An isoleucine near the end of a helix, flanked by a phenylalanine and a loop rich in aspartate, marks the site on our target, the S100-A16-like protein of the alligator. The binder is an antibody Fv, numbered sequentially along each chain. All structures and binding effects here are computed rather than measured, and they may be mistaken.

Target sequence: MSQVDTELEKGLLAILCTFHKYAQGKMGDLHQAAFQSLLRSELCHLLTDTEQQETVRMVFINYDADRNQNISFDEYVNLIAYILRKLCVKHGN

Starting antibody: VH: QVQLLQSGAELVRPGASVTLSCKASGYTFTDHNMHWVKQTPVRGLDWIGAFLPQSDDTASNQKVKGRAILTADKSSSTAYMELRSLTSEDSAVYYCTRNYGKKGFGVWGTGTTVTVSS VL: DVLMTQTPLSLPVSLGGQASISCRSSQSLLEFNFFTRREWYLQKPGQSPKLLIYKVSNRASGVPDRFSGSGSGTDFTLKISRVETEDLGVYYCFQILGTQGTFGGGTKLEIK

Structure prediction before any mutation:
Amino acid sequence: MSQVDTELEKGLLAILCTFHKYAQGKMGDLHQAAFQSLLRSELCHLLTDTEQQETVRMVFINYDADRNQNISFDEYVNLIAYILRKLCVKHGN
Amino acid sequence: QVQLLQSGAELVRPGASVTLSCKASGYTFTDHNMHWVKQTPVRGLDWIGAFLPQSDDTASNQKVKGRAILTADKSSSTAYMELRSLTSEDSAVYYCTRNYGKKGFGVWGTGTTVTVSS
Amino acid sequence: DVLMTQTPLSLPVSLGGQASISCRSSQSLLEFNFFTRREWYLQKPGQSPKLLIYKVSNRASGVPDRFSGSGSGTDFTLKISRVETEDLGVYYCFQILGTQGTFGGGTKLEIK
Repeated sequence: MSQVDTELEKGLLAILCTFHKYAQGKMGDLHQAAFQSLLRSELCHLLTDTEQQETVRMVFINYDADRNQNISFDEYVNLIAYILRKLCVKHGN
Repeated sequence: QVQLLQSGAELVRPGASVTLSCKASGYTFTDHNMHWVKQTPVRGLDWIGAFLPQSDDTASNQKVKGRAILTADKSSSTAYMELRSLTSEDSAVYYCTRNYGKKGFGVWGTGTTVTVSS
Repeated sequence: DVLMTQTPLSLPVSLGGQASISCRSSQSLLEFNFFTRREWYLQKPGQSPKLLIYKVSNRASGVPDRFSGSGSGTDFTLKISRVETEDLGVYYCFQILGTQGTFGGGTKLEIK
């Protein structure tokens, strides 16, 4: 019987793999359109359309929409942490 | 050379509206966010808001939300700020400034003076 | 509510001396401060503002190394070693936190 990842390990790998699924090109960064697609496709049940729009605004007011200067992996990890904190609040924790 | 050419001085009455323009040149207009900043001698610099050209979205200071309308004409590379319901507290110099990636506001317009006469 | 407290309001210094200017944002935003920007600007009389420091500690192009920025959390500081006459003017800190930009109230750097 092969070892299977724990639920936490599965979650961390899913976060990592999702970033790479949407981060195209040689630089490995998320362009704005790819980031919006990630939110719409991967977080559509956790974020309403308004929350998705607010998230995009929050990210890209700080950075330009320059196609070569988008969301890095580190910035994506910060977003994941922000979403986890919002989920904690929604569940009354 | 990157330049932001702002419209000329405005003298307006209280209660009226004014539209300020900022014509950008020397770069691709839709590659960079455009911000607006107010300056008075008493309060110094106050951030008004930003126009995000890739999404046509805006963000603005909560104190001016609903009175400051940020728009652009991408075909002419021109950003606009409409200020409505003017009072004497709106008398100020207004700057447009271009955001540059993650490096902040490196290019500023020369400012437009708005005078709201009582 | 985001408040930006910049101190001091006026800073007299001797030529060749050191200057230190501090900014603090309100603590109500500490827990939500990812995707933030922290910058310093100088405005000389009759001119538009000029960027000095971005991302807390990075000098903009052409800014001498006597300017340094530091900070973390809610606090950030601009230091100027060996103040020169060209450094005189009003300094502003700036941040974007969430979707809100905020300038500090300004610090006028003057010769004693």

At the outset, heavy Trp47, heavy Ala50 and light Ile96 surround that isoleucine, target Ile61, while heavy Leu52 rests on target Phe60. Each round is compared with the parent sequence, the best design so far.

With heavy Asp57 to Met and light Phe34 to Leu, is binding increased, decreased or unchanged?

Prediction: Essentially unchanged, so the parent sequence stays. Heavy Met57 trades a salt bridge with target Arg57 for packing against target Gln53, Val56 and Arg57. Light Leu34 leaves target Met58 and Tyr82, keeps Asn78 and picks up Glu75. Gains and losses may cancel.

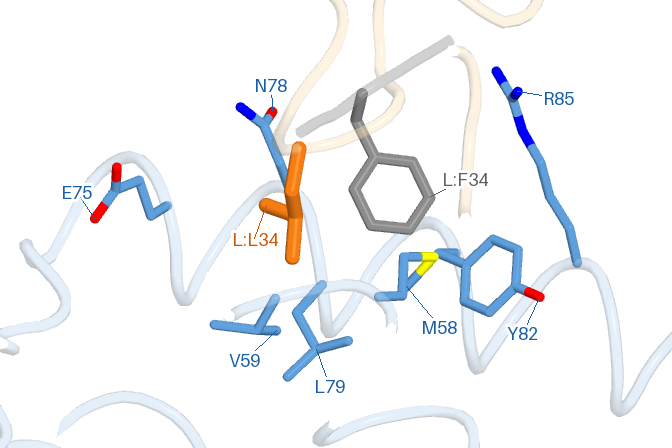
Light Phe34 to Leu near target Met58, Asn78 and Tyr82, with the old side chain gray, the new one orange and target residues blue. Dashes in these pictures mark polar contacts in a single prediction; some don't hold up in repeat predictions, and the text doesn't count them.

Does a variant with heavy Leu52 to Gly, Asp57 to Ser and Gly101 to Val bind more tightly?

Prediction: No, less tightly. In the parent sequence, these heavy residues touch target Phe60, bridge to target Arg57 and make a backbone hydrogen bond to target Asp64, respectively. The variant cannot be placed reliably, so lost packing and lost charge are only plausible causes.

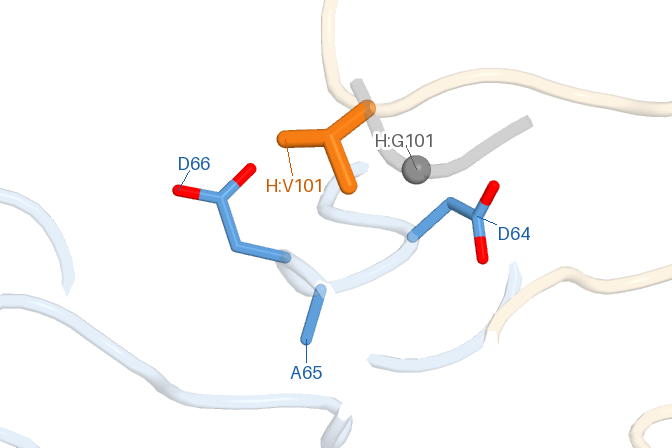
Heavy Gly101 to Val beside target Asp64, Ala65 and Asp66.

Are heavy His32 to Tyr and Asn99 to Gly harmful or helpful to the complex?

Prediction: Neither; roughly neutral. Both original residues hydrogen-bond to target Asp64. Heavy Tyr32 instead leans on target Ala65, and heavy Gly99 makes no lasting contact. Those hydrogen bonds seem dispensable, perhaps because water can replace them.

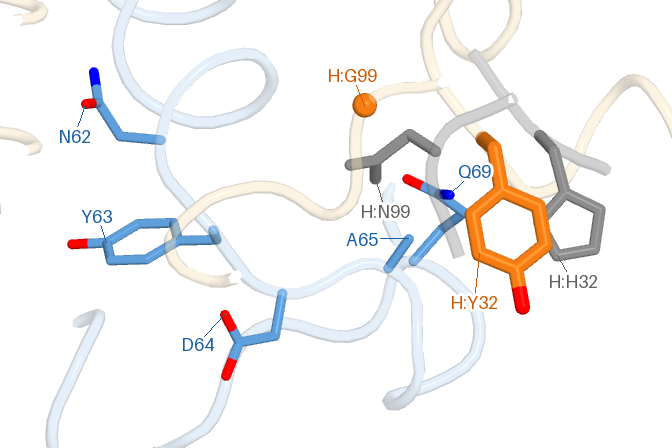
Heavy His32 to Tyr and Asn99 to Gly near target Asp64 and Ala65.

What is the effect of heavy Tyr100 to Asn with light Ile96 to Gly?

Prediction: Negative, and strongly so. Heavy Tyr100 only grazes target Asp64, whereas light Ile96 sits against target Ile61. No dependable structure emerges, but stripping a hydrophobic partner from that isoleucine is a likely cost.

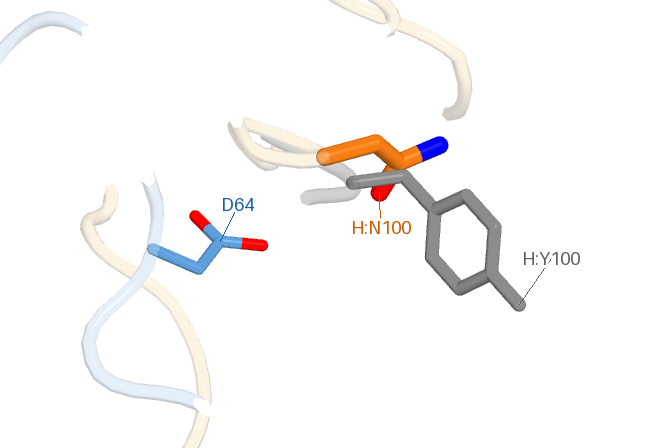
Heavy Tyr100 to Asn near target Asp64, with the variant laid onto the earlier design's pose.

Might heavy Lys102 to Arg with light Phe34 to Leu make a weaker binder?

Prediction: Not weaker, just equivalent. Heavy Lys102 packs against target Tyr63 and pairs with target Glu75, while the arginine only brushes target Asn62 and Glu75. Light Leu34 retains just target Asn78. Neither that salt bridge nor the ring at light 34 appears essential.

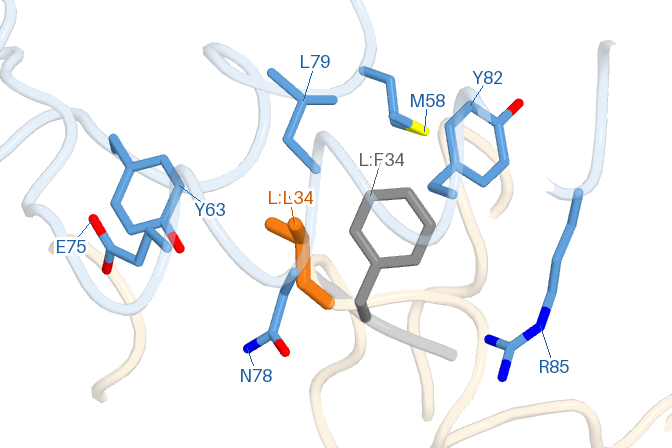
Light Phe34 to Leu near target Met58, Asn78 and Tyr82.

Do heavy Gln54 to Phe, heavy Ala59 to Glu and light Ile96 to Ser increase binding, decrease it or leave it unchanged?

Prediction: Decreased. Heavy Gln54 lies against target Ala65, and heavy Ala59 skims target Arg57 and Ile61. The variant's position is uncertain. Light Ile96 is again replaced, which suggests that target Ile61 needs nonpolar cover, though the other mutations may contribute.

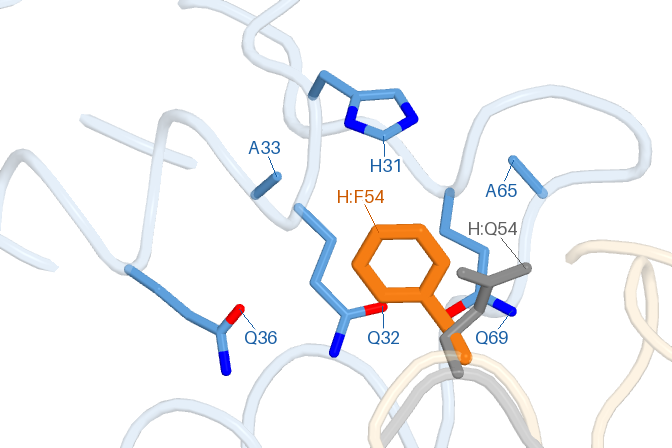
Heavy Gln54 to Phe near target Gln32, Ala65 and Gln69.

Does the antibody bind more tightly with heavy Ser55 to Gln and light Phe32 to Tyr?

Prediction: Yes, more tightly, and this becomes the parent sequence. Heavy Ser55 has no persistent contact, but the longer glutamine hydrogen-bonds to target Gln32 and packs against it and target Phe60. Light 32 just grazes target Tyr82 either way. The contacts point to the glutamine, although it is not tested alone.

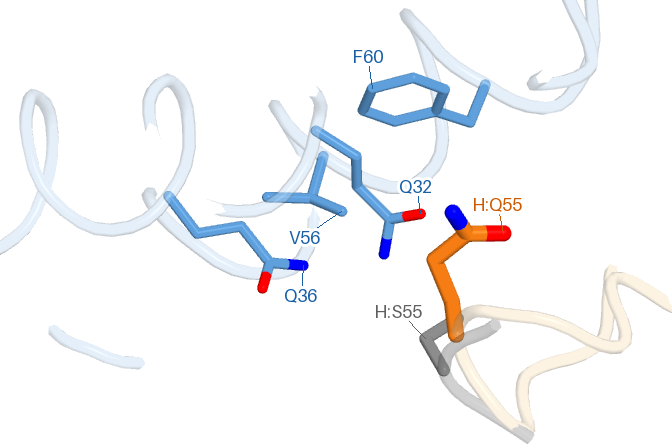
Heavy Ser55 to Gln near target Gln32 and Phe60.

Do heavy Leu52 to Arg and light Phe34 to Val harm or help the complex?

Prediction: Very harmful. Heavy Leu52 now nestles among target Arg57, Phe60 and Ile61, and light Phe34 covers target Met58, Asn78 and Tyr82. The variant yields no trustworthy pose. An arginine probably suits a greasy patch beside another positive charge poorly.

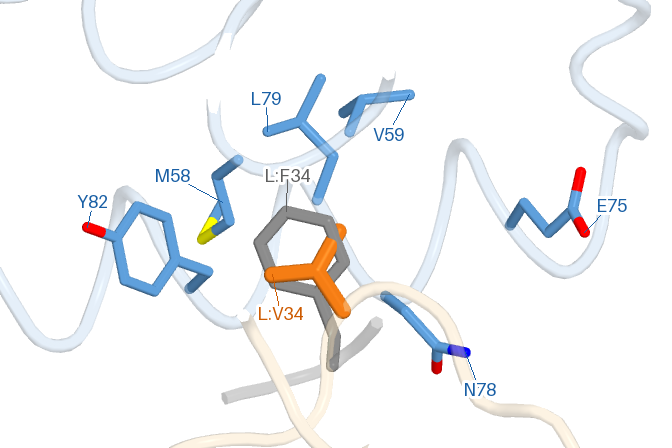
Light Phe34 to Val near target Met58, Asn78 and Tyr82.

What verdict describes the effect of heavy Asp57 to Leu with heavy Tyr100 to Arg?

Prediction: Positive, and both mutations join the parent sequence. Heavy Leu57 gives up a hydrogen bond to target Gln53 and the salt bridge to target Arg57, packing against both and target Val56. Heavy Arg100 turns a glancing contact into a salt bridge with target Asp66. Methionine packs similarly in a neutral round, so the gain may owe something to leucine's shape or the new charge.

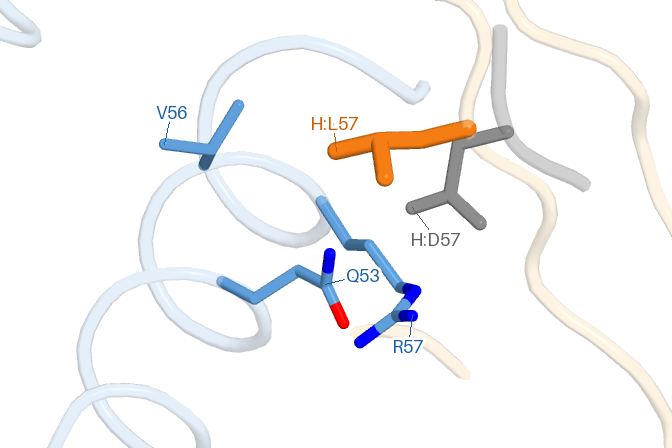
Heavy Asp57 to Leu beside target Gln53, Val56 and Arg57.

Could heavy Leu52 to Val with light Asn33 to Thr weaken the binder?

Prediction: Yes, a much weaker binder. Heavy Val52 still touches target Phe60 and Ile61, but heavy His35 and Ala50 lose contact with that isoleucine. Light Thr33 gives up asparagine's contact with target Arg85 and only skims target Asn78. The shorter valine may unsettle the packing, though these shifts hardly explain so large a drop.

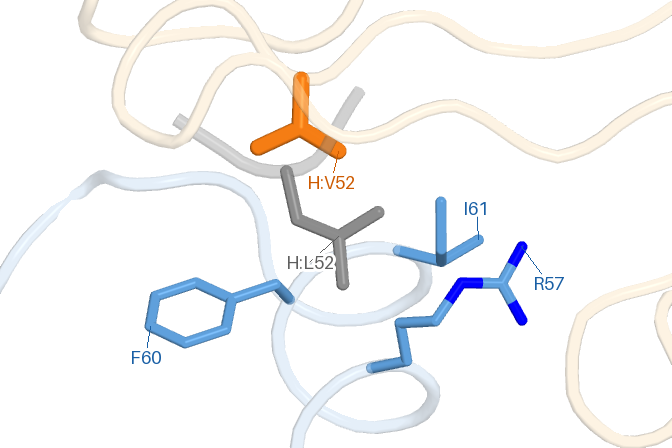
Heavy Leu52 to Val beside target Arg57, Phe60 and Ile61.

How would you classify binding after heavy Leu52 to Lys and light Phe34 to Gly: increased, decreased or unchanged?

Prediction: Greatly decreased. Heavy Lys52 keeps target Phe60 and hydrogen-bonds to target Gln69, but abandons target Ile61. Light Gly34 loses the contact with target Asn78. A new polar bond seems poor payment for the lost packing.

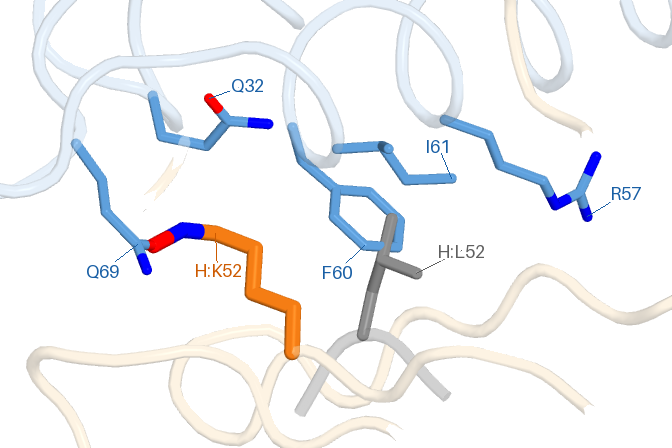
Heavy Leu52 to Lys near target Phe60, Ile61 and Gln69.

Is binding tighter with heavy Gln55 to Lys and light Asn33 to Ser?

Prediction: No, far less tight. Heavy Lys55 leaves target Gln32, Val56 and Phe60 to hydrogen-bond with target Gln36. Light Ser33 lets go of target Arg85, and heavy Leu52 slips off target Ile61. Any of these losses could matter.

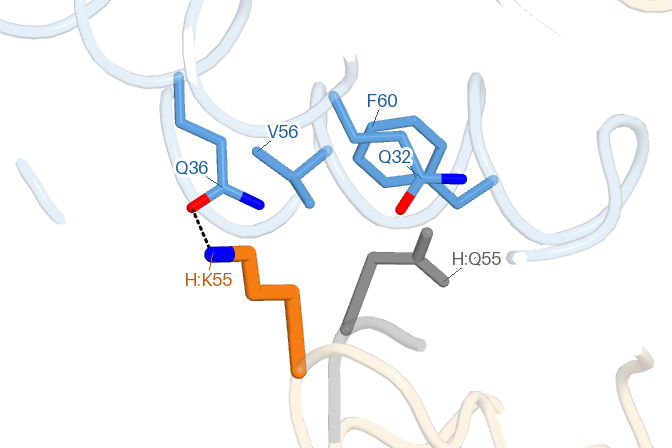
Heavy Gln55 to Lys near target Gln32, Gln36, Val56 and Phe60.

Is the combination of heavy Leu57 to Glu and light Gly101 to Ala harmful or helpful?

Prediction: Harmful. Heavy Glu57 restores the hydrogen bond to target Gln53 and the salt bridge to target Arg57, but loses target Val56. Light 101 stays clear of the target, while light Ile96 parts from target Ile61. Heavy 57 seems better served by nonpolar packing than by charge.

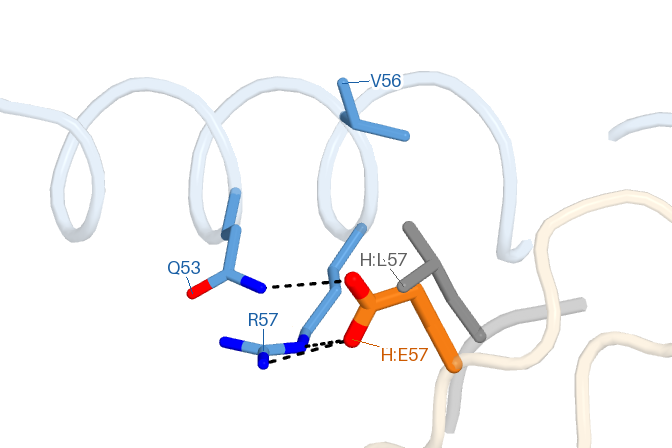
Heavy Leu57 to Glu beside target Gln53, Val56 and Arg57.

How do heavy Leu52 to Lys, heavy Gly101 to Tyr and light Thr99 to Ser affect binding?

Prediction: Negatively, by a wide margin. Heavy Lys52 exchanges packing against target Phe60 and Ile61 for hydrogen bonds to target Gln69 and nearby backbone. Light Ser99 loses threonine's hold on target Glu54, Arg57 and Met58. Heavy Tyr101 spreads over target Asn62 to Asp64 and hydrogen-bonds to target Glu75, apparently without making up the difference.

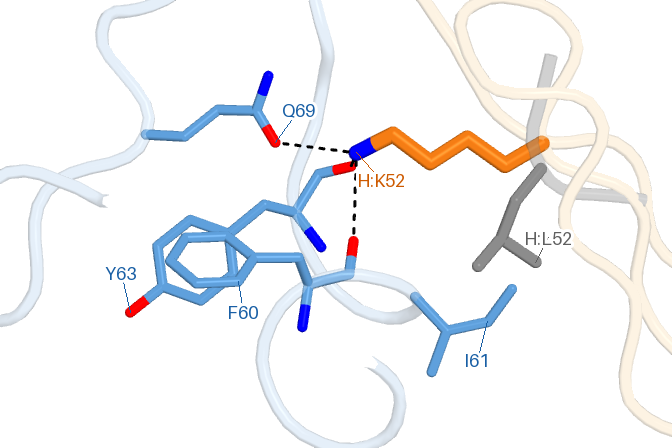
Heavy Leu52 to Lys near target Phe60, Ile61, Tyr63 and Gln69, with the old binder laid onto the new pose.

Would you expect heavy Gln55 to Ser, heavy Asn99 to Asp and light Thr99 to Asp to make a weaker binder?

Prediction: Not weaker; stronger, in fact, and all three are kept. Light Asp99 leaves target Glu54 and Met58 but forms a salt bridge with target Arg57, a plausible source of the gain. Heavy Ser55 sheds glutamine's packing yet hydrogen-bonds to target Gln32, so the longer side chain appears unnecessary here. Heavy 99 barely meets the target before or after.

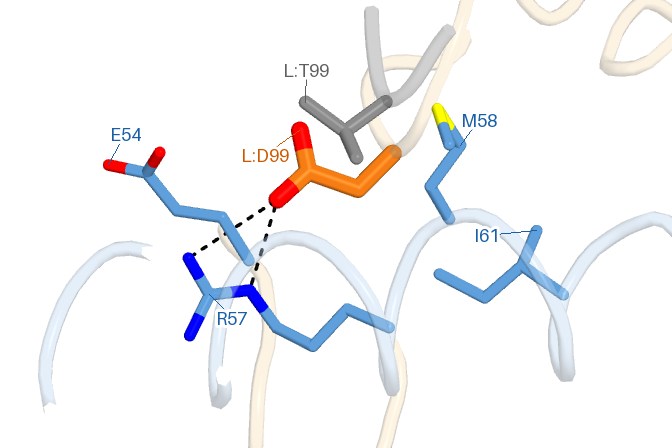
Light Thr99 to Asp near target Glu54, Arg57, Met58 and Ile61.

This design is the best overall, predicted to bind far better than the start, with moderate confidence in its interface. It carries heavy Leu57, Asp99 and Arg100 and light Tyr32 and Asp99.

Final antibody: VH: QVQLLQSGAELVRPGASVTLSCKASGYTFTDHNMHWVKQTPVRGLDWIGAFLPQSDLTASNQKVKGRAILTADKSSSTAYMELRSLTSEDSAVYYCTRDRGKKGFGVWGTGTTVTVSS VL: DVLMTQTPLSLPVSLGGQASISCRSSQSLLEYNFFTRREWYLQKPGQSPKLLIYKVSNRASGVPDRFSGSGSGTDFTLKISRVETEDLGVYYCFQILGDQGTFGGGTKLEIK

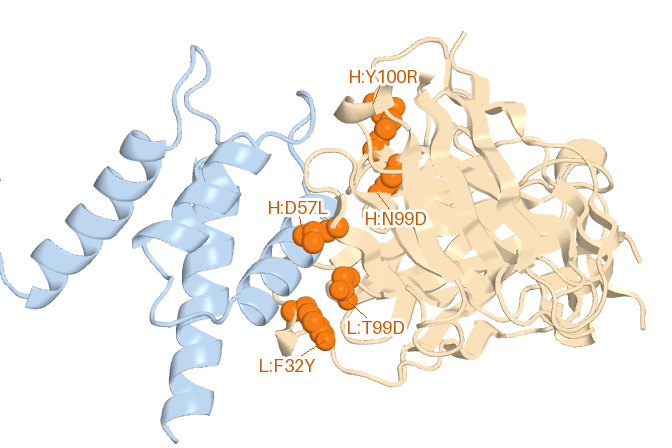
The final complex, with the target pale blue, the binder pale orange and side chains that differ from the start as orange spheres.

What does this target want? The predictions favor hydrophobic cover for target Ile61 from heavy Leu52 and light Ile96. Every variant replacing either fares worse, though always alongside other mutations. They also favor leucine at heavy 57 against target Gln53, Val56 and Arg57, with the counter-charge for that arginine coming from light Asp99. Light Phe35, never mutated, lies across target Met58, Val59, Leu79 and Tyr82.

Around this core, the predictions favor a neutral polar residue at heavy 55 for target Gln32 and positive charge toward the acidic loop. In the final model, heavy Lys103 rather than Arg100 pairs with target Asp66, and light Lys55 pairs with target Asp64. Leucine appears tolerated at light 34. The predictions argue against shrinking heavy 52, light 96 or light Asn33, placing positive charge at heavy 52 or 55, and trading nonpolar packing at the core for extra hydrogen bonds.